# Side-chain swaps in a nanobody against a Streptomyces SDR family oxidoreductase

The target was an SDR family oxidoreductase from Streptomyces: MSEQRVVLVTGGGTGIGAATARVLRTAGHQVVISGRRPEPLRRVAEETGALAHPSDVADPEAVRELVEATATAYGRLDGVVLNAGIGRGGAVGDTTAEDWEELIRTNLTGPFLLLRAAGGQQMRQR

The starting nanobody, numbered sequentially along its chain, was: QVQLQQSGGGLVQAGGSLRLSCAASGRTFSTRTYGWFRQAPGKEREFVGGINLVWRDITYADSVRGRFTISRDDAKATVYLQMNSLKPEDTAVYYCATTALDPVLYEPSLFNIWGQGTQVTVSS

In silico complex, binder last:
Amino acid sequence: MSEQRVVLVTGGGTGIGAATARVLRTAGHQVVISGRRPEPLRRVAEETGALAHPSDVADPEAVRELVEATATAYGRLDGVVLNAGIGRGGAVGDTTAEDWEELIRTNLTGPFLLLRAAGGQQMRQR
Amino acid sequence: QVQLQQSGGGLVQAGGSLRLSCAASGRTFSTRTYGWFRQAPGKEREFVGGINLVWRDITYADSVRGRFTISRDDAKATVYLQMNSLKPEDTAVYYCATTALDPVLYEPSLFNIWGQGTQVTVSS
């Protein structure tokens, strides 16, 4: 049996994130899933037994609260699956500044905030 | 960090009513789950009712269903517990608690932020 871990999966309501949550739960790990859209997230949580966090993980307050709640629920956070992301195709000239900021928030800022928060929690666990 | 400030409570005769308030600080009120719990002397803390503010689901313990109602005021970032038809067995310290997670079952261990508690005493 693999050692039981506590794993956060971003974008866990659909696609690869949801599939990842299912695999981790089947392997006996504890899973927290996050995402912006509550309905898909709830469906995966009900199916798998994962706990849901329906919020924008690029928000520093939401990230801190997610890590704190996970630590209370399970006593640890062992890893994060940084799956949430968005893409925008097309010519550079057609990308608005707002589109670019959204890409950066979701694809770069959010992962940084989660890595920072998860690292801090893991240090407290030692 | 979110902090919870409770108010309401006190002494009431059987059959009476009270409304408990749980005011949350911070900007994440509407993305959280709130639970009401109570603990009578010598007993374990028990679930009373809860609300997930994202999905607007409300759940009650069987012992209070039909008598207690949970509501919210978004402008005040406050969750309420309206307690009607109170009985002496409702006497307890009542706690509100919150988590950023969406628990399927309202286990107290899933809640990381707790209010200070308020005494409700129902006399016969």

All structures and outcomes here were computed predictions, with nothing measured at the bench.

## D57S/F111A

The binder's Asp57, in CDR2, formed a salt bridge with target Arg42, while Phe111, in CDR3, grazed target Thr72. The calculation disfavored the variant, which could not be placed reliably on the target. Losing the charge that paired with Arg42 was a plausible cause, though Phe111 may also have supported its own loop.

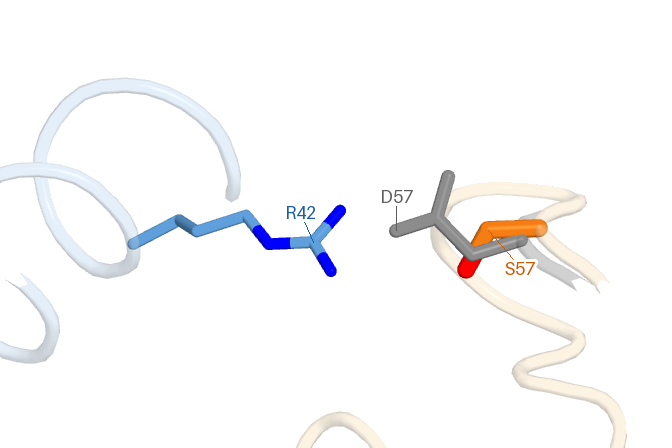
D57S overlaid on the earlier pose near target Arg42, with the old side chain gray, the new one orange and the target's residues blue. The close-ups each come from a single predicted structure, whose polar contacts are dashed; a bond that most other predictions lack is treated as absent in the text.

## T28K/S109G

In CDR1, Thr28 lay against target Glu61 and hydrogen-bonded to Glu65; in CDR3, Ser109 brushed target Thr72 and Ala73. This variant was inferior by the score and had no dependable pose. Lysine would seem to suit those glutamates, so the contacts offered no clear explanation.

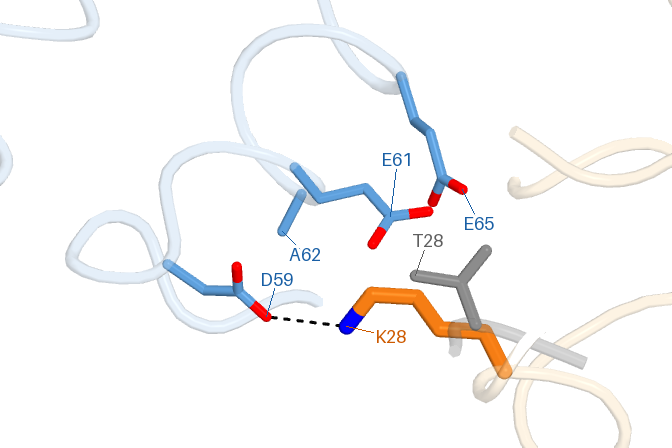
T28K beside target Asp59, Glu61, Ala62 and Glu65.

## F111Q/N112Y

Both CDR3 residues met target Thr72, Phe111 lightly and Asn112 more closely. The modelled interface deteriorated, leaving the nanobody's placement uncertain. Tyrosine may have been too bulky there, or removing phenylalanine may have unsettled the loop.

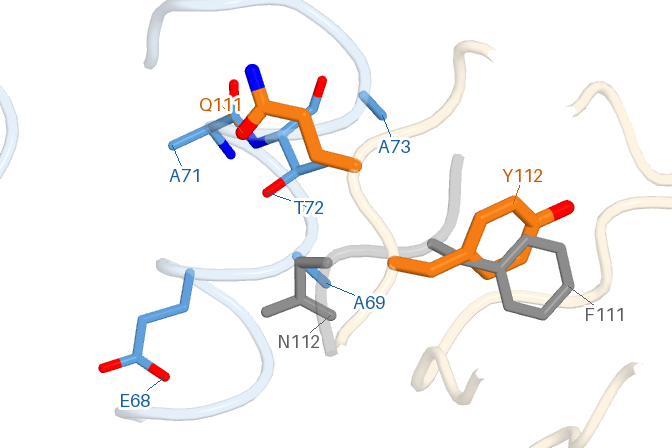
F111Q/N112Y overlaid on the earlier pose, near target Ala69, Thr72 and Ala73.

## D102L/S109N

Asp102 in CDR3 paired with target Arg42 and made a backbone-to-backbone hydrogen bond with target Ala52. Binder Ser109 only skimmed target Thr72 and Ala73. Favored by the calculation, this variant became the best design so far.

Leu102 kept the backbone bond and nestled against target Ala52 and Pro54, while Asn109 hydrogen-bonded to the backbone of target Ala73. Binder Trp55 also gained contact with target Leu41 and Ala52. The added nonpolar packing may have outweighed the lost salt bridge, but neither swap was tested alone.

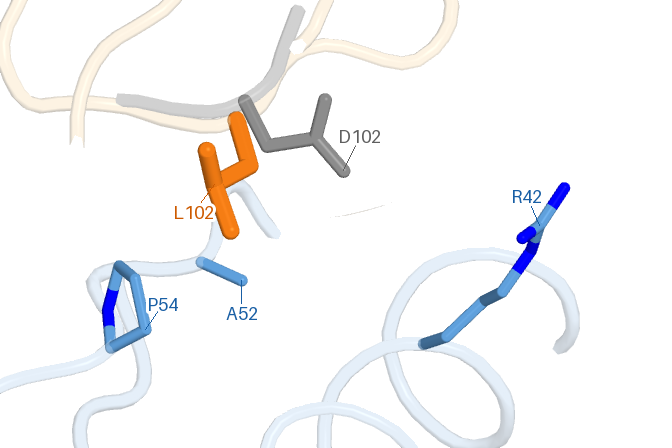
D102L among target Arg42, Ala52 and Pro54.

## W55N/N112Q

Trp55 in CDR2 covered target Pro38, Leu41, Arg42 and Ala52 and hydrogen-bonded to the Pro38 backbone. Binder Asn112 rested on target Thr72. The variant was far inferior by the score, with no credible pose. Asparagine probably could not fill the broad surface occupied by the indole ring, although Gln112 may have contributed.

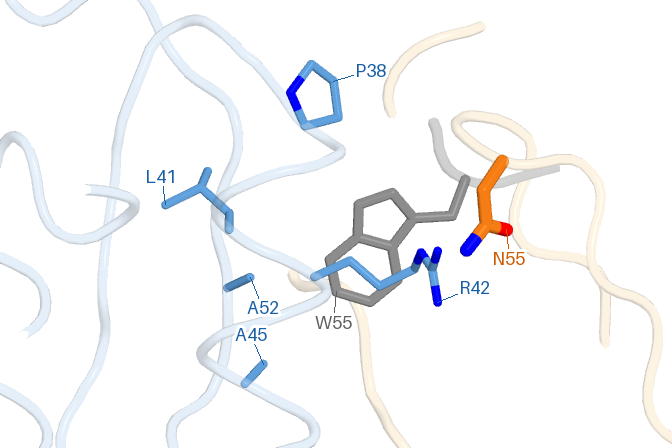
W55N facing target Pro38, Leu41, Arg42, Ala45 and Ala52.

## L101G/L110V

Within CDR3, Leu101 contacted target Leu51 and Ala69, and Leu110 contacted target Ala73. The calculation showed no real preference, so the swaps were not kept.

Gly101 made little contact, but Val110 and binder Pro103 reached target Leu51, and binder Val104 met target Ala45 and Glu46. CDR1 lost its links to target Glu61 and Glu65. The redistributed CDR3 packing may have offset these losses.

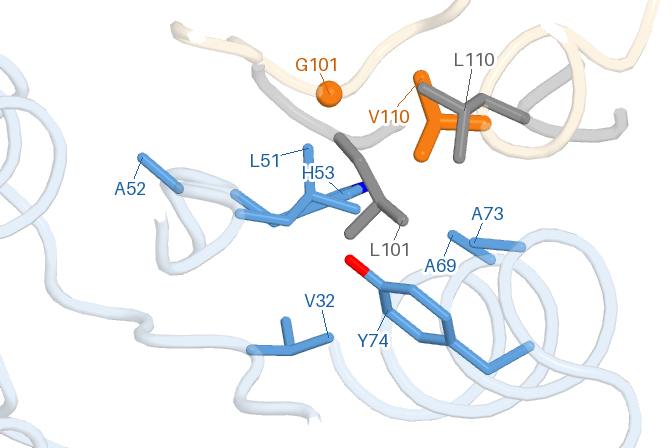
L101G/L110V near target Leu51, His53, Ala69 and Ala73.

## R27L/T28L

In CDR1, Arg27 formed salt bridges with target Asp59 and Glu61, and Thr28 hydrogen-bonded to target Glu65. The variant was roughly level by the score, and the best design so far stood.

Leu27 hardly reached the target, whereas Leu28 lay across target Glu61, Ala62 and Glu65, bonding to the last through its backbone. The salt bridges seemed replaceable, perhaps by this packing.

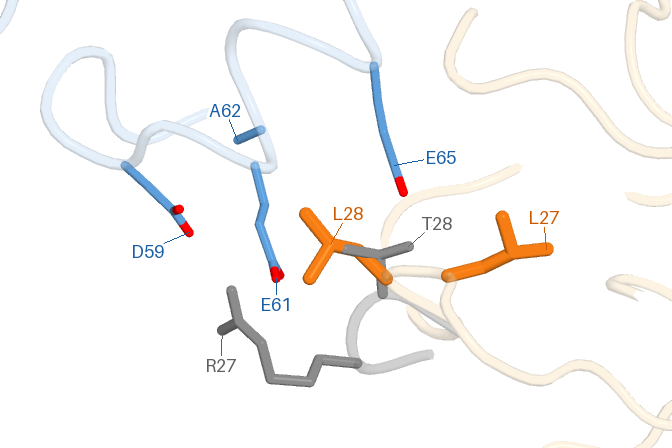
R27L/T28L alongside target Asp59, Glu61, Ala62 and Glu65.

## L101D/N109D

Binder Leu101 sat against target Leu51 and Ala69, and binder Asn109 bonded to the backbone of target Ala73. The two aspartates were disfavored by the calculation.

Asp101 still touched Leu51 and hydrogen-bonded to target His53, but Asp109 lacked the Ala73 bond, and CDR1 lost contacts with target Glu61 and Glu65. Since glycine had been tolerated at position 101, placing a charge on a largely nonpolar patch seemed a likelier cost than losing leucine.

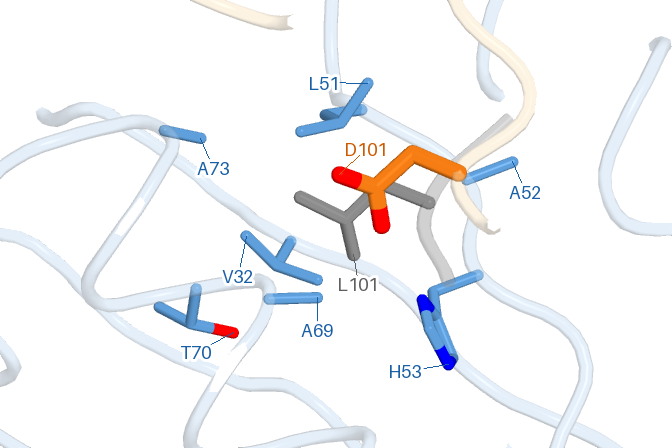
L101D beside target Leu51, His53 and Ala69.

## T28I/A100L

Thr28 in CDR1 hydrogen-bonded to target Glu65, which Ala100 in CDR3 also touched. With these swaps, the modelled interface deteriorated.

Ile28 met target Ala62, and Leu100 reached target His53, Ala62 and Glu65, but binder Trp55 lost target Leu41. Because leucine had been tolerated at position 28, the extra bulk at 100 was the likelier cause, possibly by shifting the nanobody.

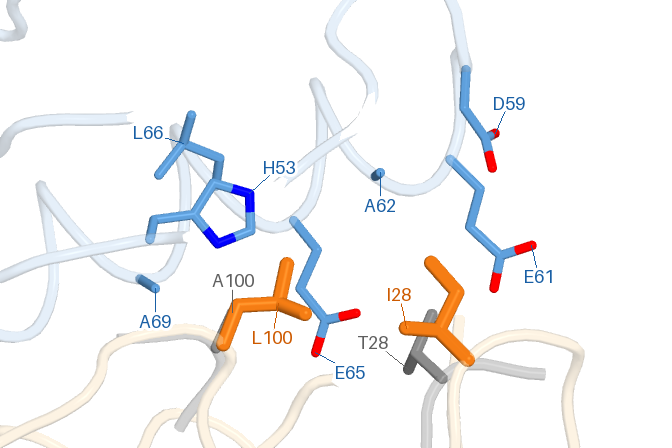
T28I/A100L near target His53, Ala62 and Glu65.

## V54K/N112T

Val54 in CDR2 leaned on target Pro38 and Pro54, and binder Asn112 on target Thr72. The calculation strongly disfavored this variant and gave no trustworthy pose. A long, charged lysine probably suited the nonpolar proline rings poorly, though the effect of Thr112 could not be separated.

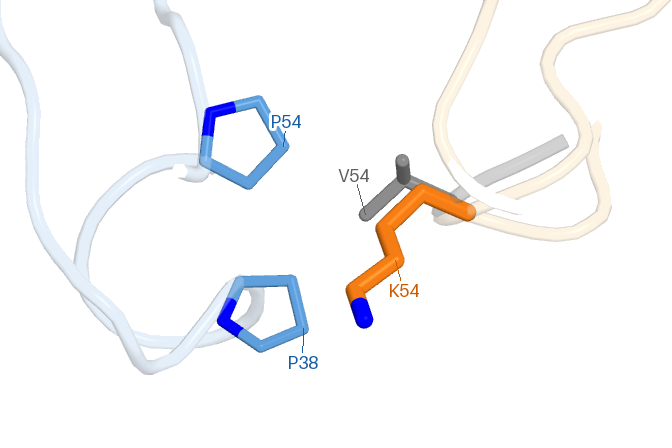
V54K with target Pro38 and Pro54.

## R32Y/N109S

Arg32 in CDR1 formed a salt bridge with target Glu65, while binder Asn109 bonded to the backbone of target Ala73. The modelled interface improved, and both swaps were carried forward.

Tyr32 settled against target Pro54. Binder Phe29 and Ser30 took over contact with Glu65, as binder Arg27 and Thr28 lost their links to the target's glutamates. The restored Ser109 made only faint contact, suggesting that the gain came from the aromatic packing and rearranged CDR1 contacts.

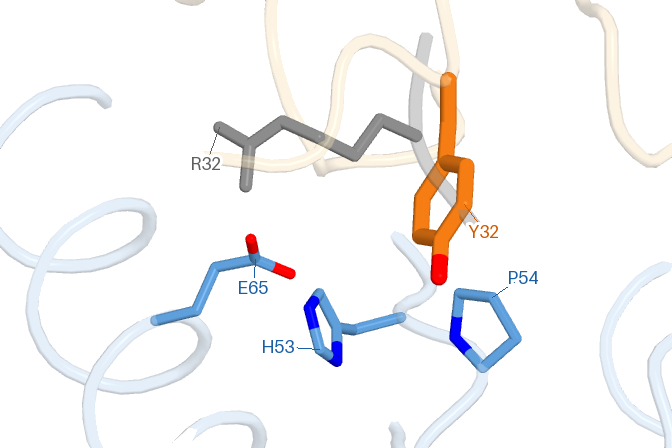
R32Y beside target His53, Pro54 and Glu65.

## L101H/L102G

Binder Leu101 touched target Leu51, His53 and Ala69, while its neighbor Leu102 lay on target Ala52 and Pro54 and held the backbone bond to Ala52. The modelled interface deteriorated sharply, and no reliable pose emerged. Glycine at 102 probably removed packing and loosened the paired backbone, while the more polar histidine may have fitted 101 poorly.

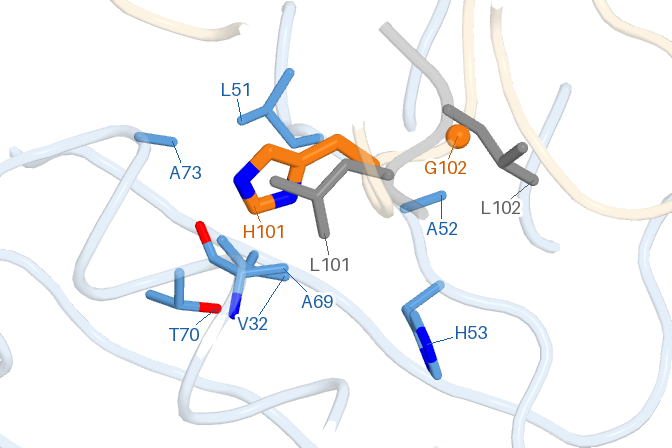
L101H/L102G overlaid on the earlier pose, near target Leu51, Ala52, His53 and Ala69.

## Y32R/D57T

Binder Tyr32 rested on target Pro54, and binder Asp57 paired with target Arg42 while lying near the like-charged target Glu46. This variant proved inferior by the score.

Arg32 regained its salt bridge with target Glu65, which binder Phe29 and Ser30 no longer contacted, and Thr57 scarcely reached Arg42. Both variants lacking Asp57 had fared worse, hinting that its charge mattered, but reversing the tyrosine swap could also explain this result.

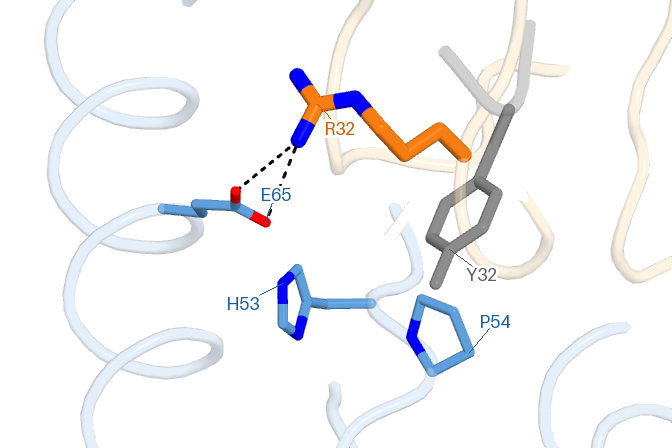
Y32R near target His53, Pro54 and Glu65.

## F29K/L102M

Phe29 in CDR1 touched target Glu65, and binder Leu102 engaged target Ala52 and Pro54. The modelled interface was about as good as before, and neither swap was retained.

Met102 reproduced leucine's packing and backbone bond, as might be expected of a similarly sized nonpolar residue. Lys29 found no lasting partner and binder Ser30 lost its backbone bond to Glu65, so those contacts probably counted for little.

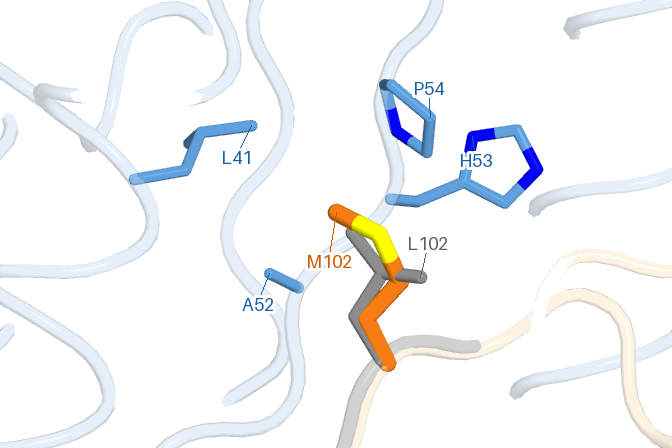
L102M among target Leu41, Ala52, His53 and Pro54.

## L110F/N112D

In CDR3, Leu110 contacted target Leu51 and Tyr74, and Asn112 contacted target Thr72. The variant was superior by the score, and both swaps were kept.

Phe110 spanned target Leu51, Ala73 and Tyr74, while Asp112 stayed against Thr72. The larger ring plausibly filled this nonpolar patch better, and aspartate preserved asparagine's shape, though their separate contributions were unknown.

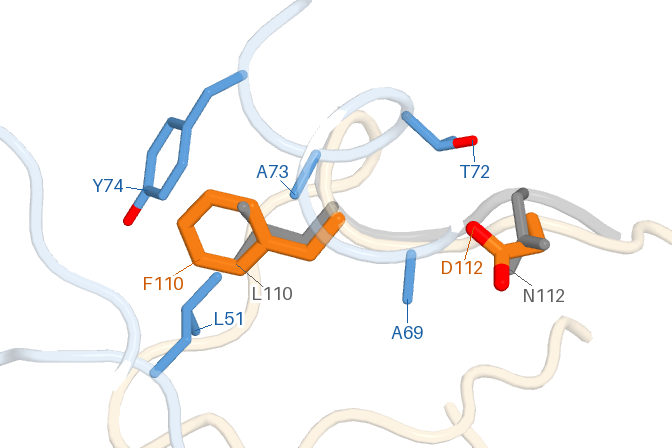
L110F/N112D beside target Leu51, Thr72, Ala73 and Tyr74.

## What this target wants from a binder

The overall best design carried R32Y/D102L/L110F/N112D, had a confidently predicted interface and was far superior to the start by the score.

Its sequence was: QVQLQQSGGGLVQAGGSLRLSCAASGRTFSTYTYGWFRQAPGKEREFVGGINLVWRDITYADSVRGRFTISRDDAKATVYLQMNSLKPEDTAVYYCATTALLPVLYEPSFFDIWGQGTQVTVSS

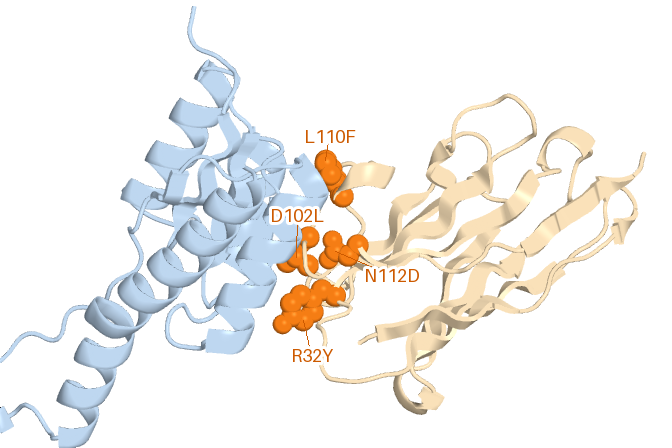
The final complex, with the target pale blue, the binder pale orange and side chains that differ from the start as orange spheres.

The predictions favored nonpolar coverage of the target strand from Leu51 to Pro54 and the helices beside it. On the binder, that meant valine at 54, tryptophan at 55, aromatic rings at 32 and 110, and leucine or methionine at 102, with its backbone bonded to target Ala52. Leucine suited binder position 101, although glycine was tolerated alongside Val110.

Around this core, the favored design kept Asp57 opposite target Arg42, Ser30 bonded to target Glu65 and a compact Asp112 against target Thr72. Binder positions 27 to 29 appeared more forgiving.

Because the swaps came in pairs, each preference remained an inference. With that caveat, the predictions argued against charge at binder position 54, aspartate or histidine at 101, added bulk at 100, removing the acid at 57, and shrinking the side chains at 55 or 102.